# Reshaping a two-helix minibinder against a heme-binding protein

The target is a heme-binding protein from Pseudomonadota.

Target sequence: MLILFLVFQTTFAAPVKPFLTLEMAKKIADVCEKKAKSEGWREVNIAIYDDGGNLKLFRRQDKAFLHSIKIAKLKGHTSAGLPRTTRDLGELNYKSGDRPLGIEEVPGFVIFPGGVPIITNDGYQIGGVGVSGATGDQDEECAKVGITAISSMLN

Starting binder, the first template: SEMDELMDLFEELAERVGEGVDDEEVEKLIKAMQRAISAAVRGDDEEIESVREFLERVVTEEFSDPDEREELMDMVEEGFELVDAIQ

Predicted complex (target, then binder):
């Protein structure tokens, strides 16, 4: 009597880590751009990075300064790599007193306002947004309103 | 705050001065300005002066129009007045 044993192999999918989608990045850029236009701010460059430090989306408003392209990229890269705004990093860095933290010396990092991390509602960082071309307050606000607009996608 | 005014002024200065330079030079301008802020907090007057001289040299070497050069030099002067104020 031949008994055939069927081995049932169960496969478990690995947990899917949250990541920054292009849809999220486009929405951030659209809302920031609309805010800047509606407020009459100087034209901006918007650079959105994933949590690997790779550029996900770049948007230049017509007539935005070419030189703020690099500055927006530096802000976005910085805030994709650390879970702090570039303003908060600046405050941390220059308030360190006689023992500088050296954050301003890290290649590709800047501490000028306008970089904002993209963090899920449960605290997982998936990227960062950098904005340059307006004032530091306006650049930072542009990034923040864009991120807020995708809050329902950050679960 | 005076820090916020300084950072806005320095970023605008980097945008204006960076017109004739590549992306690596723009990052260098920003890094120099960040060093000046850190030096002001530490009281490192030699580093502050080094950065001032660097920015003044870039303005004088990269801009030939006398009215634009004067405007940019006034921005450098205002920036380092703010650096002194946060010190």
């Amino acid at each position: 009597m031949l008994i055939l044993f069927l081995v049932f192999q169960t496969t478990f999918a690995a947990p899917v880590k949250p990541f920054l989608t292009l849809e999220m990045a486009k929405k951030i850029a659209d809302v920031c751009e609309k805010k800047a236009k509606s407020e009459g701010w100087r034209e901006v460059n918007i650079a959105i990075y994933d949590d690997g430090g790779n550029l996900k989306l770049f948007r230049r408003q017509d007539k935005a300064f070419l030189h703020s392209i690099k500055i927006a990229k530096l802000k976005g890269h910085t805030s994709a790599g650390l879970p702090r705004t570039t303003r908060d990093l600046g405050e941390l860095n220059y308030k360190s007193g006689d023992r500088p933290l050296g954050i301003e010396e890290v290649p590709g990092f800047v501490i000028f306002p306008g970089g904002v991390p993209i963090i899920t509602n449960d605290g997982y960082q998936i990227g960062g947004v950098g904005v340059s071309g307006a004032t530091g307050d306006q650049d930072e606000e542009c990034a923040k309103v864009g991120i807020t607009a995708i809050s329902s996608m950050l679960n | 705050s005076e820090m916020d005014e300084l950072m806005d002024l320095f970023e605008e200065l980097a945008e204006r001065v960076g017109e004739g330079v590549d992306d690596e030079e723009v990052e260098k301008l920003i890094k120099a300005m960040q060093r000046a802020i850190s030096a002001a907090v530490r009281g490192d007057d030699e580093e502050i002066e080094s950065v001032r001289e660097f920015l003044e040299r870039v303005v004088t070497e990269e801009f030939s129009d006398p009215d634009e050069r004067e405007e940019l030099m006034d921005m450098v002067e205002e920036g380092f007045e703010l650096v002194d104020a946060i010190q």

Every structure and every outcome below is computed, a model's estimate of how well the two proteins fit together, and none has been measured.

## Round 1: Q34N

It would seem that Q34N, in the binder's helix 2, leaves predicted affinity for the target lower. The template's Gln34 bonds through its side chain to the backbone of the target's Glu104 and Ile111, and packs against both and Phe112. Asn34 keeps only the packing on Glu104 and Ile111. The likely reason is length: asparagine is one carbon shorter. The template stays as it was.

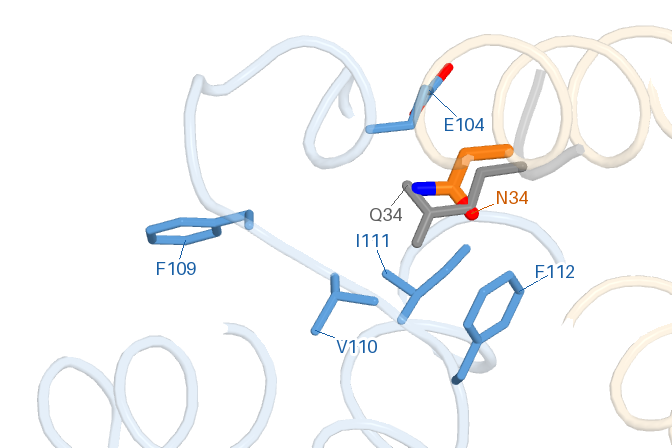
Close-up of Q34N, with the old side chain in gray, the new one in orange and target residues, including Glu104, Ile111 and Phe112, in blue. In every panel, a dashed line is a polar contact in that particular model; some don't hold up in repeat predictions, and the text doesn't count them.

## Round 2: E27S

Introducing E27S into helix 2 of the binder lowers its predicted affinity for the target. Glu27 forms a salt bridge with the target's Lys70, packs on Leu74 and bonds to the backbone of Gly108. Ser27 hardly reaches Lys70 or Leu74. Serine is short and uncharged, so it probably cannot replace glutamate beside a lysine. The template is kept.

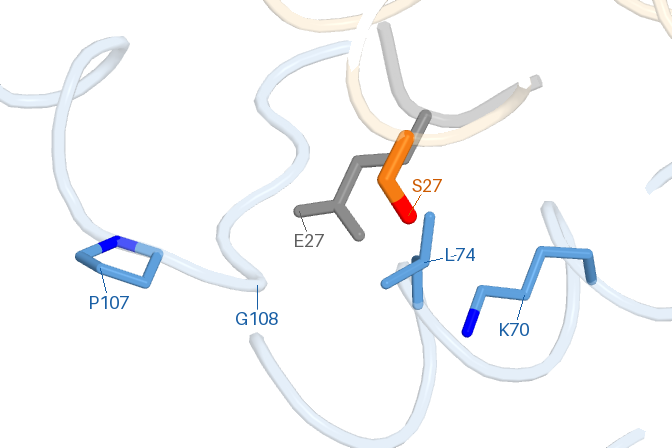
Close-up of E27S, with target residues Lys70, Leu74, Pro107 and Gly108.

## Round 3: E12D

The way I see it, E12D, in helix 1, is a predicted non-event for binding. The template's Glu12 only grazes the target's Arg42, whereas Asp12 forms a salt bridge with it. That looks like a gain on paper, but the binder's Glu15 already pairs with Arg42, so a second acid may add little. The substitution is not carried forward.

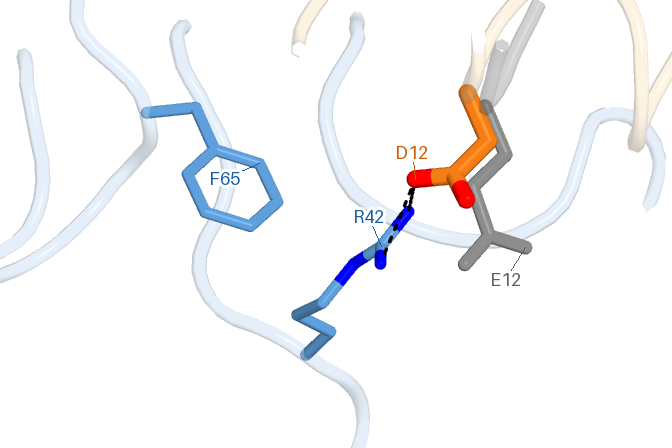
Close-up of E12D, with target residues Arg42 and Phe65.

## Round 4: E15L

Bearing the E15L substitution in helix 1, the binder is predicted to bind the target with unchanged strength. Glu15 holds a salt bridge with the target's Arg42 and a hydrogen bond to Ser132, and packs on Phe65 and Ser68. Leu15 gives up both polar links, keeps the packing and adds Ile71. Greasy contact seems to offset the lost charge pairing, no more. The template does not change.

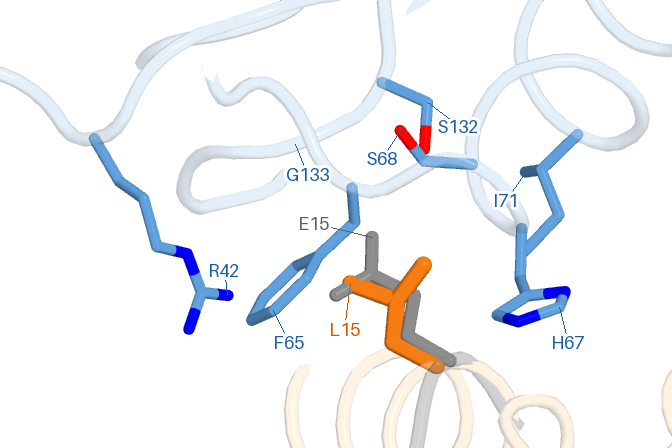
Close-up of E15L, with target residues Arg42, Phe65, Ser68, Ile71 and Ser132.

## Round 5: F10I

The effect of F10I on target engagement: predicted to be greatly reduced relative to the template. Phe10, in helix 1, packs on the target's Phe112, and Ile10 still does. What disappears is the aromatic ring, and isoleucine is probably a poorer partner for another ring. Elsewhere, the binder's Asp8 loses its packing on Thr135, and Gln34 its bond to the backbone of Glu104. Phe10 remains in the template.

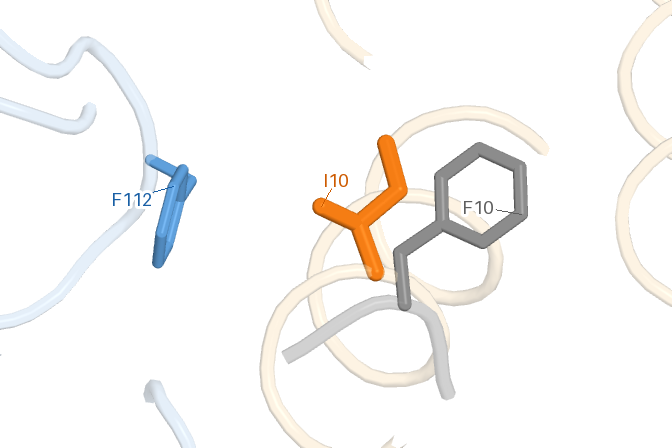
Close-up of F10I, with target residue Phe112.

## Round 6: E27N

A curator's note on E27N: with it in place, the binder plausibly binds the target the same, by prediction. Asn27 loses the salt bridge with the target's Lys70 and the bond to the backbone of Gly108, and only brushes Leu74. Here, though, the binder's Asp23 picks up a salt bridge with Lys70, which may make up for the missing charge. The E27S model shows no such rescue. Glu27 stays in the template.

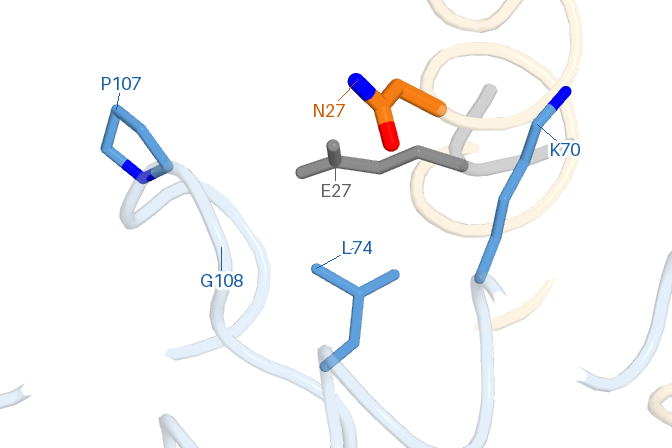
Close-up of E27N, with target residues Lys70, Leu74, Pro107 and Gly108.

## Round 7: Q34M

It would seem that Q34M leaves predicted affinity for the target where it was. Met34 gives up the side-chain bonds to the backbone of the target's Glu104 and Ile111, but still packs on those residues and Phe112, and adds Val110. Unlike asparagine, methionine is long enough to cover this patch, which may be why nothing is lost. The template is unchanged.

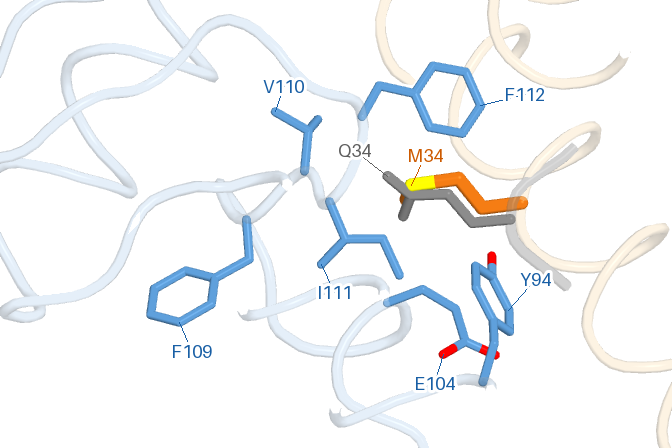
Close-up of Q34M, with target residues Tyr94, Glu104, Val110, Ile111 and Phe112.

## Round 8: G18F

Introducing G18F into the binder's loop between the helices lowers its predicted affinity for the target by a wide margin. The backbone at position 18 bonds to the target's His67 before and after, and Phe18 also packs on that histidine. The added contact does not help. A large ring where glycine had no side chain may crowd the loop. Gly18 is retained.

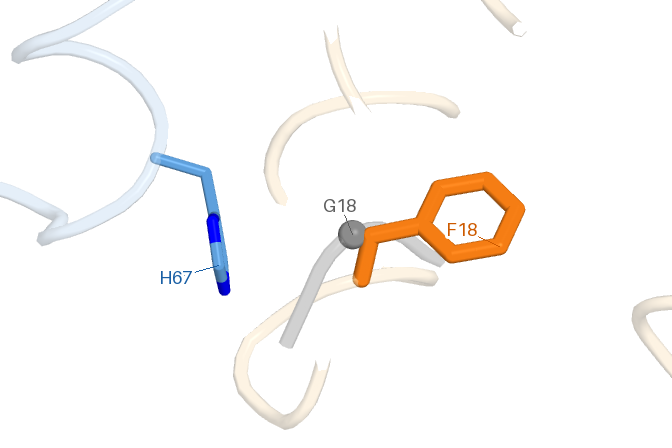
Close-up of G18F, with target residue His67.

## Round 9: E15M

The way I see it, E15M is a large predicted gain for binding. Met15 drops Glu15's salt bridge with the target's Arg42 and its hydrogen bond to Ser132, keeps the packing on Phe65 and Ser68, and adds Gly133. Nearby, the binder's Arg16 now packs on Phe65. A nonpolar side chain plausibly suits Phe65 better than an acid, though E15L showed no such gain and the contacts don't settle why. E15M is carried forward into the template.

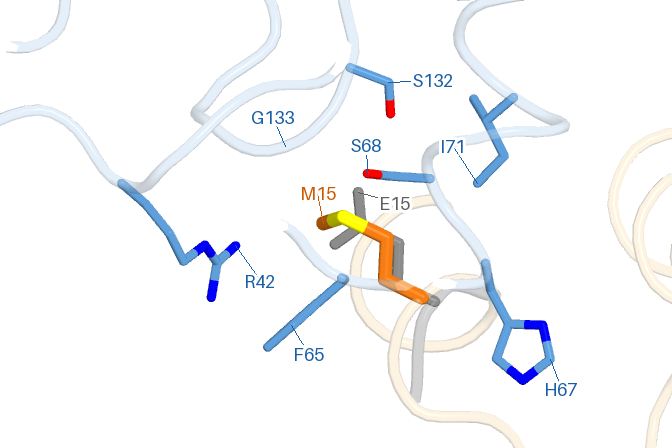
Close-up of E15M, with target residues Arg42, Phe65, Ser68, Ser132 and Gly133.

## Round 10: Q34N on the Met15 template

Bearing the Q34N substitution, the binder is predicted to bind the target far less strongly. In this template Gln34 packs on the target's Glu104, Val110, Ile111 and Phe112 and bonds to the backbone of Ile111. Asn34 keeps only Glu104 and Ile111, with a new hydrogen bond to Tyr94. Again the shorter side chain probably covers too little. The Met15 template stands.

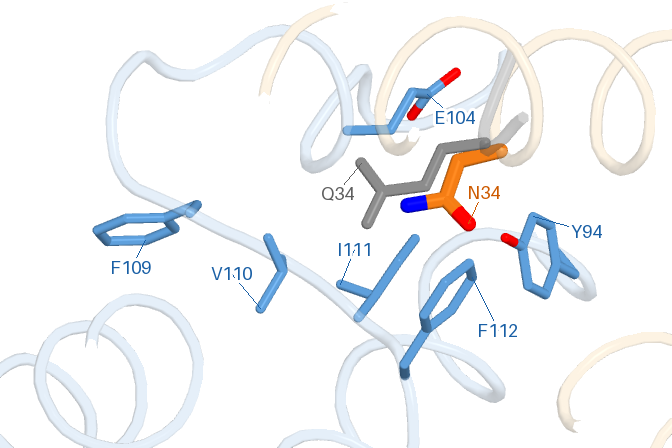
Close-up of Q34N on the Met15 template, with target residues Tyr94, Glu104, Val110, Ile111 and Phe112.

## Round 11: E11W

The effect of E11W on target engagement: predicted to be far below the template. Glu11, in helix 1, makes a salt bridge with the target's Lys75 and a hydrogen bond to Ser132, while packing on Ile71 and Phe112. Trp11 packs on Ile71, Lys75 and Phe112 but loses both polar links. Losing the negative charge beside a lysine is the likeliest cost. The substitution is dropped.

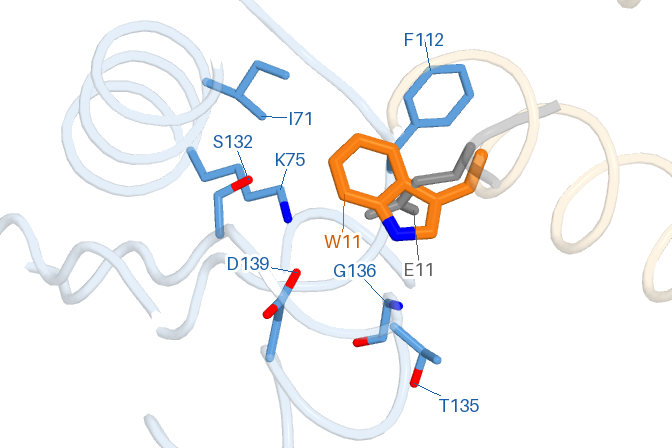
Close-up of E11W, the old binder laid onto the new pose, with target residues Ile71, Lys75, Phe112 and Ser132.

## Round 12: S38V

A curator's note on S38V: with it in place, the binder plausibly binds the target the same, by prediction. Ser38, in helix 2, hydrogen-bonds to the target's Glu104, and Val38 packs on that residue instead. One modest contact seems to replace another. The backbone bond from the binder's Val17 to the target's His67 also vanishes, with no visible penalty. Ser38 stays.

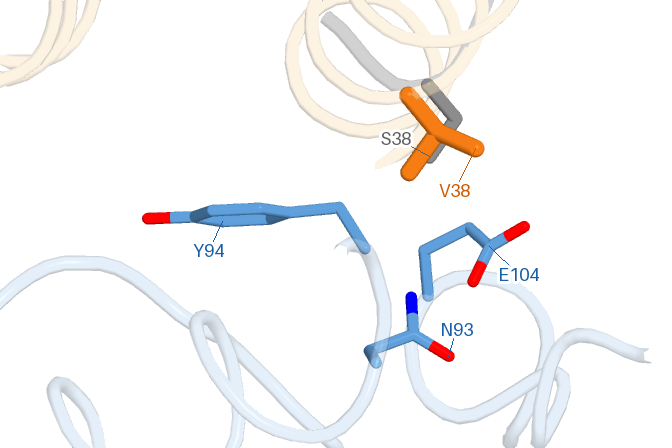
Close-up of S38V, with target residues Asn93, Tyr94 and Glu104.

## Round 13: M15Q

It would seem that M15Q leaves predicted affinity for the target lower. Gln15 still packs on the target's Phe65 and Ser68 and gains a hydrogen bond to Ser132, but loses the contact with Gly133. Glutamine is about as long as methionine, so its polarity beside Phe65 is the probable drawback. Met15 remains in the template.

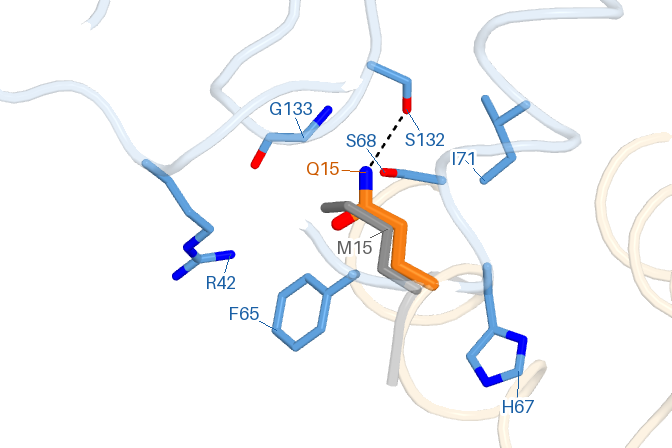
Close-up of M15Q, with target residues Phe65, Ser68, Ser132 and Gly133.

## Round 14: M15I

Introducing M15I into the binder keeps its predicted affinity for the target. Ile15 packs on the target's Phe65 and Ser68 but does not touch Gly133, so that contact is evidently not essential. Both side chains are nonpolar, which may be what matters most here. With no advantage predicted, the template keeps Met15.

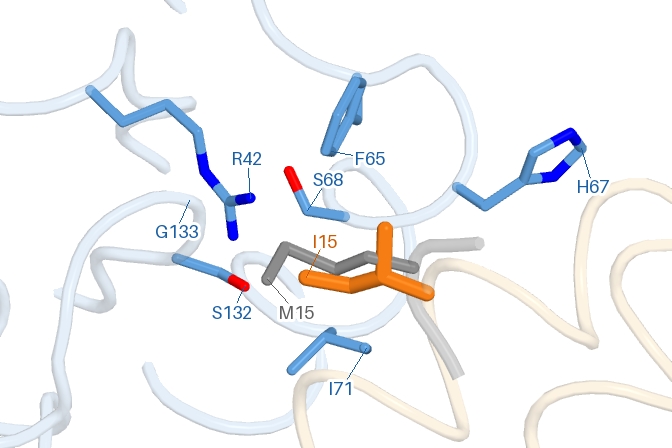
Close-up of M15I, with target residues Phe65, Ser68 and Gly133.

## Round 15: R16Y

The way I see it, R16Y, at the end of helix 1, is a predicted loss for binding. Arg16 packs on the target's Phe65, and so does Tyr16. The only other recorded change is the loss of Val17's backbone bond to His67, which S38V and M15I also lose without a predicted penalty. The contacts therefore don't explain the drop. Arg16 is kept.

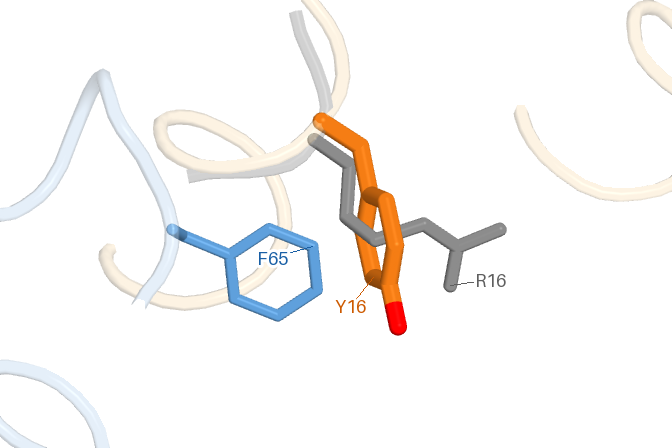
Close-up of R16Y, with target residue Phe65.

## Round 16: E27K

Bearing the E27K substitution, the binder is predicted to bind the target less strongly. Lys27 packs on the target's Leu74 and Gly108, but the salt bridge with Lys70 is gone. Asp23 pairs with Lys70, as it does in E27N, yet this time the result is worse. A positive charge placed near the target's own lysine is the likely difference. The template holds.

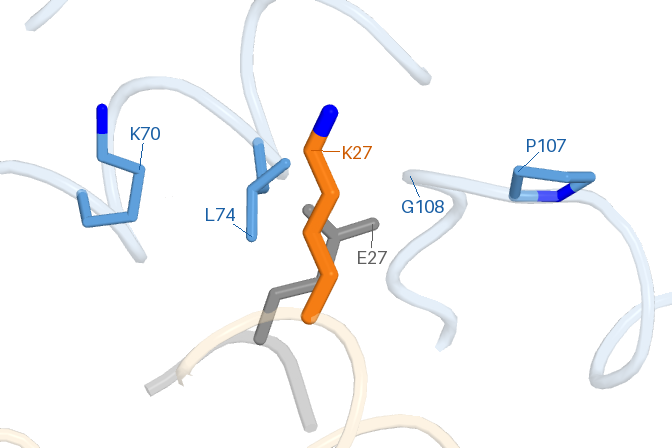
Close-up of E27K, with target residues Lys70, Leu74, Pro107 and Gly108.

## Round 17: D8Q

The effect of D8Q on target engagement: predicted to be reduced relative to the template. Asp8, in helix 1, packs on the target's Thr135 and bonds to the backbone of Gly136. Gln8 keeps that bond and adds contacts with Asp137, but leaves Thr135. Local contacts increase while the prediction falls, so they don't account for the result. Asp8 stays.

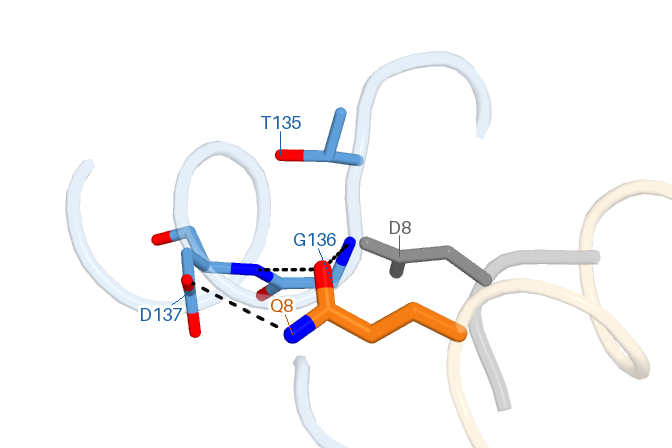
Close-up of D8Q, with target residues Thr135, Gly136 and Asp137.

## Round 18: K31Q

A curator's note on K31Q: with it in place, the binder plausibly binds the target better, by prediction. Lys31, in helix 2, bonds to the backbone of the target's Glu104, Val106 and Phe109, whereas Gln31 merely skims this loop. In return, the binder's Gln34 bonds to the backbone of Phe109, and Ile37 packs on Phe112. Whether those gains outweigh three lost bonds is not clear from the contacts. K31Q joins the template.

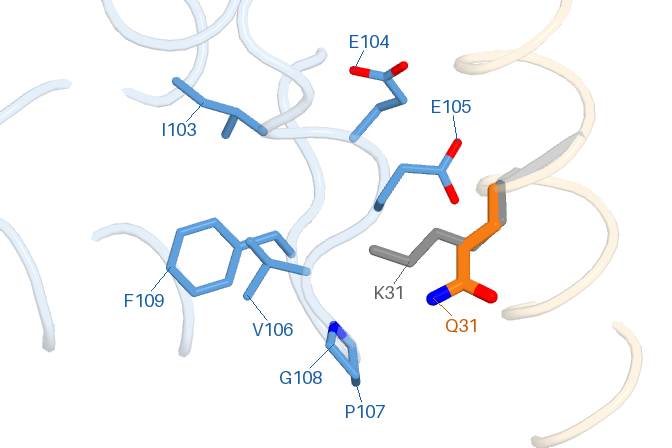
Close-up of K31Q, with target residues Glu104, Val106, Pro107, Gly108 and Phe109.

## The final design

The best design overall is the start with E15M + K31Q, and its predicted binding is far stronger than the starting binder's.

Final binder: SEMDELMDLFEELAMRVGEGVDDEEVEKLIQAMQRAISAAVRGDDEEIESVREFLERVVTEEFSDPDEREELMDMVEEGFELVDAIQ

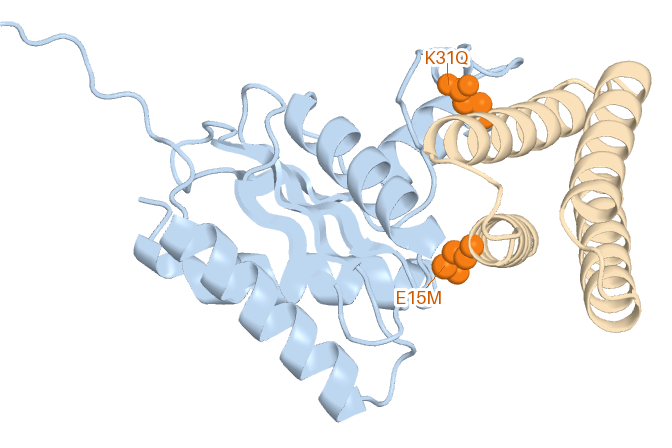
The whole final complex, target in pale blue and binder in pale orange, with the side chains that differ from the start, Met15 and Gln31, as orange spheres.

## What this target wants from a binder

The predictions favor a binder whose two helices combine greasy packing with a few well-placed acids. At position 10, facing the target's Phe112, they favor an aromatic ring over isoleucine. At position 15, beside Phe65, they favor methionine or isoleucine over glutamine. Leucine merely matches the original glutamate, so being nonpolar is not enough on its own.

Acids suit the target's lysines. Glu11 pairs with Lys75, and tryptophan is a poor replacement. Glu27 pairs with Lys70; asparagine is tolerated, perhaps because Asp23 steps in, but serine and lysine are not. Asp8 is also favored over glutamine, for reasons the contacts leave open.

Position 34 needs length to span Glu104, Ile111 and Phe112: glutamine and methionine serve, while asparagine falls short on both templates. Position 31 does better with glutamine than with lysine, a reminder that a longer list of hydrogen bonds does not guarantee a better prediction. Position 38 accepts serine or valine, and position 12 accepts glutamate or aspartate.

What to avoid, on these predictions, is bulk at Gly18, a positive charge facing Lys70, and trading Arg16 for tyrosine, although the cause of that last loss is unknown.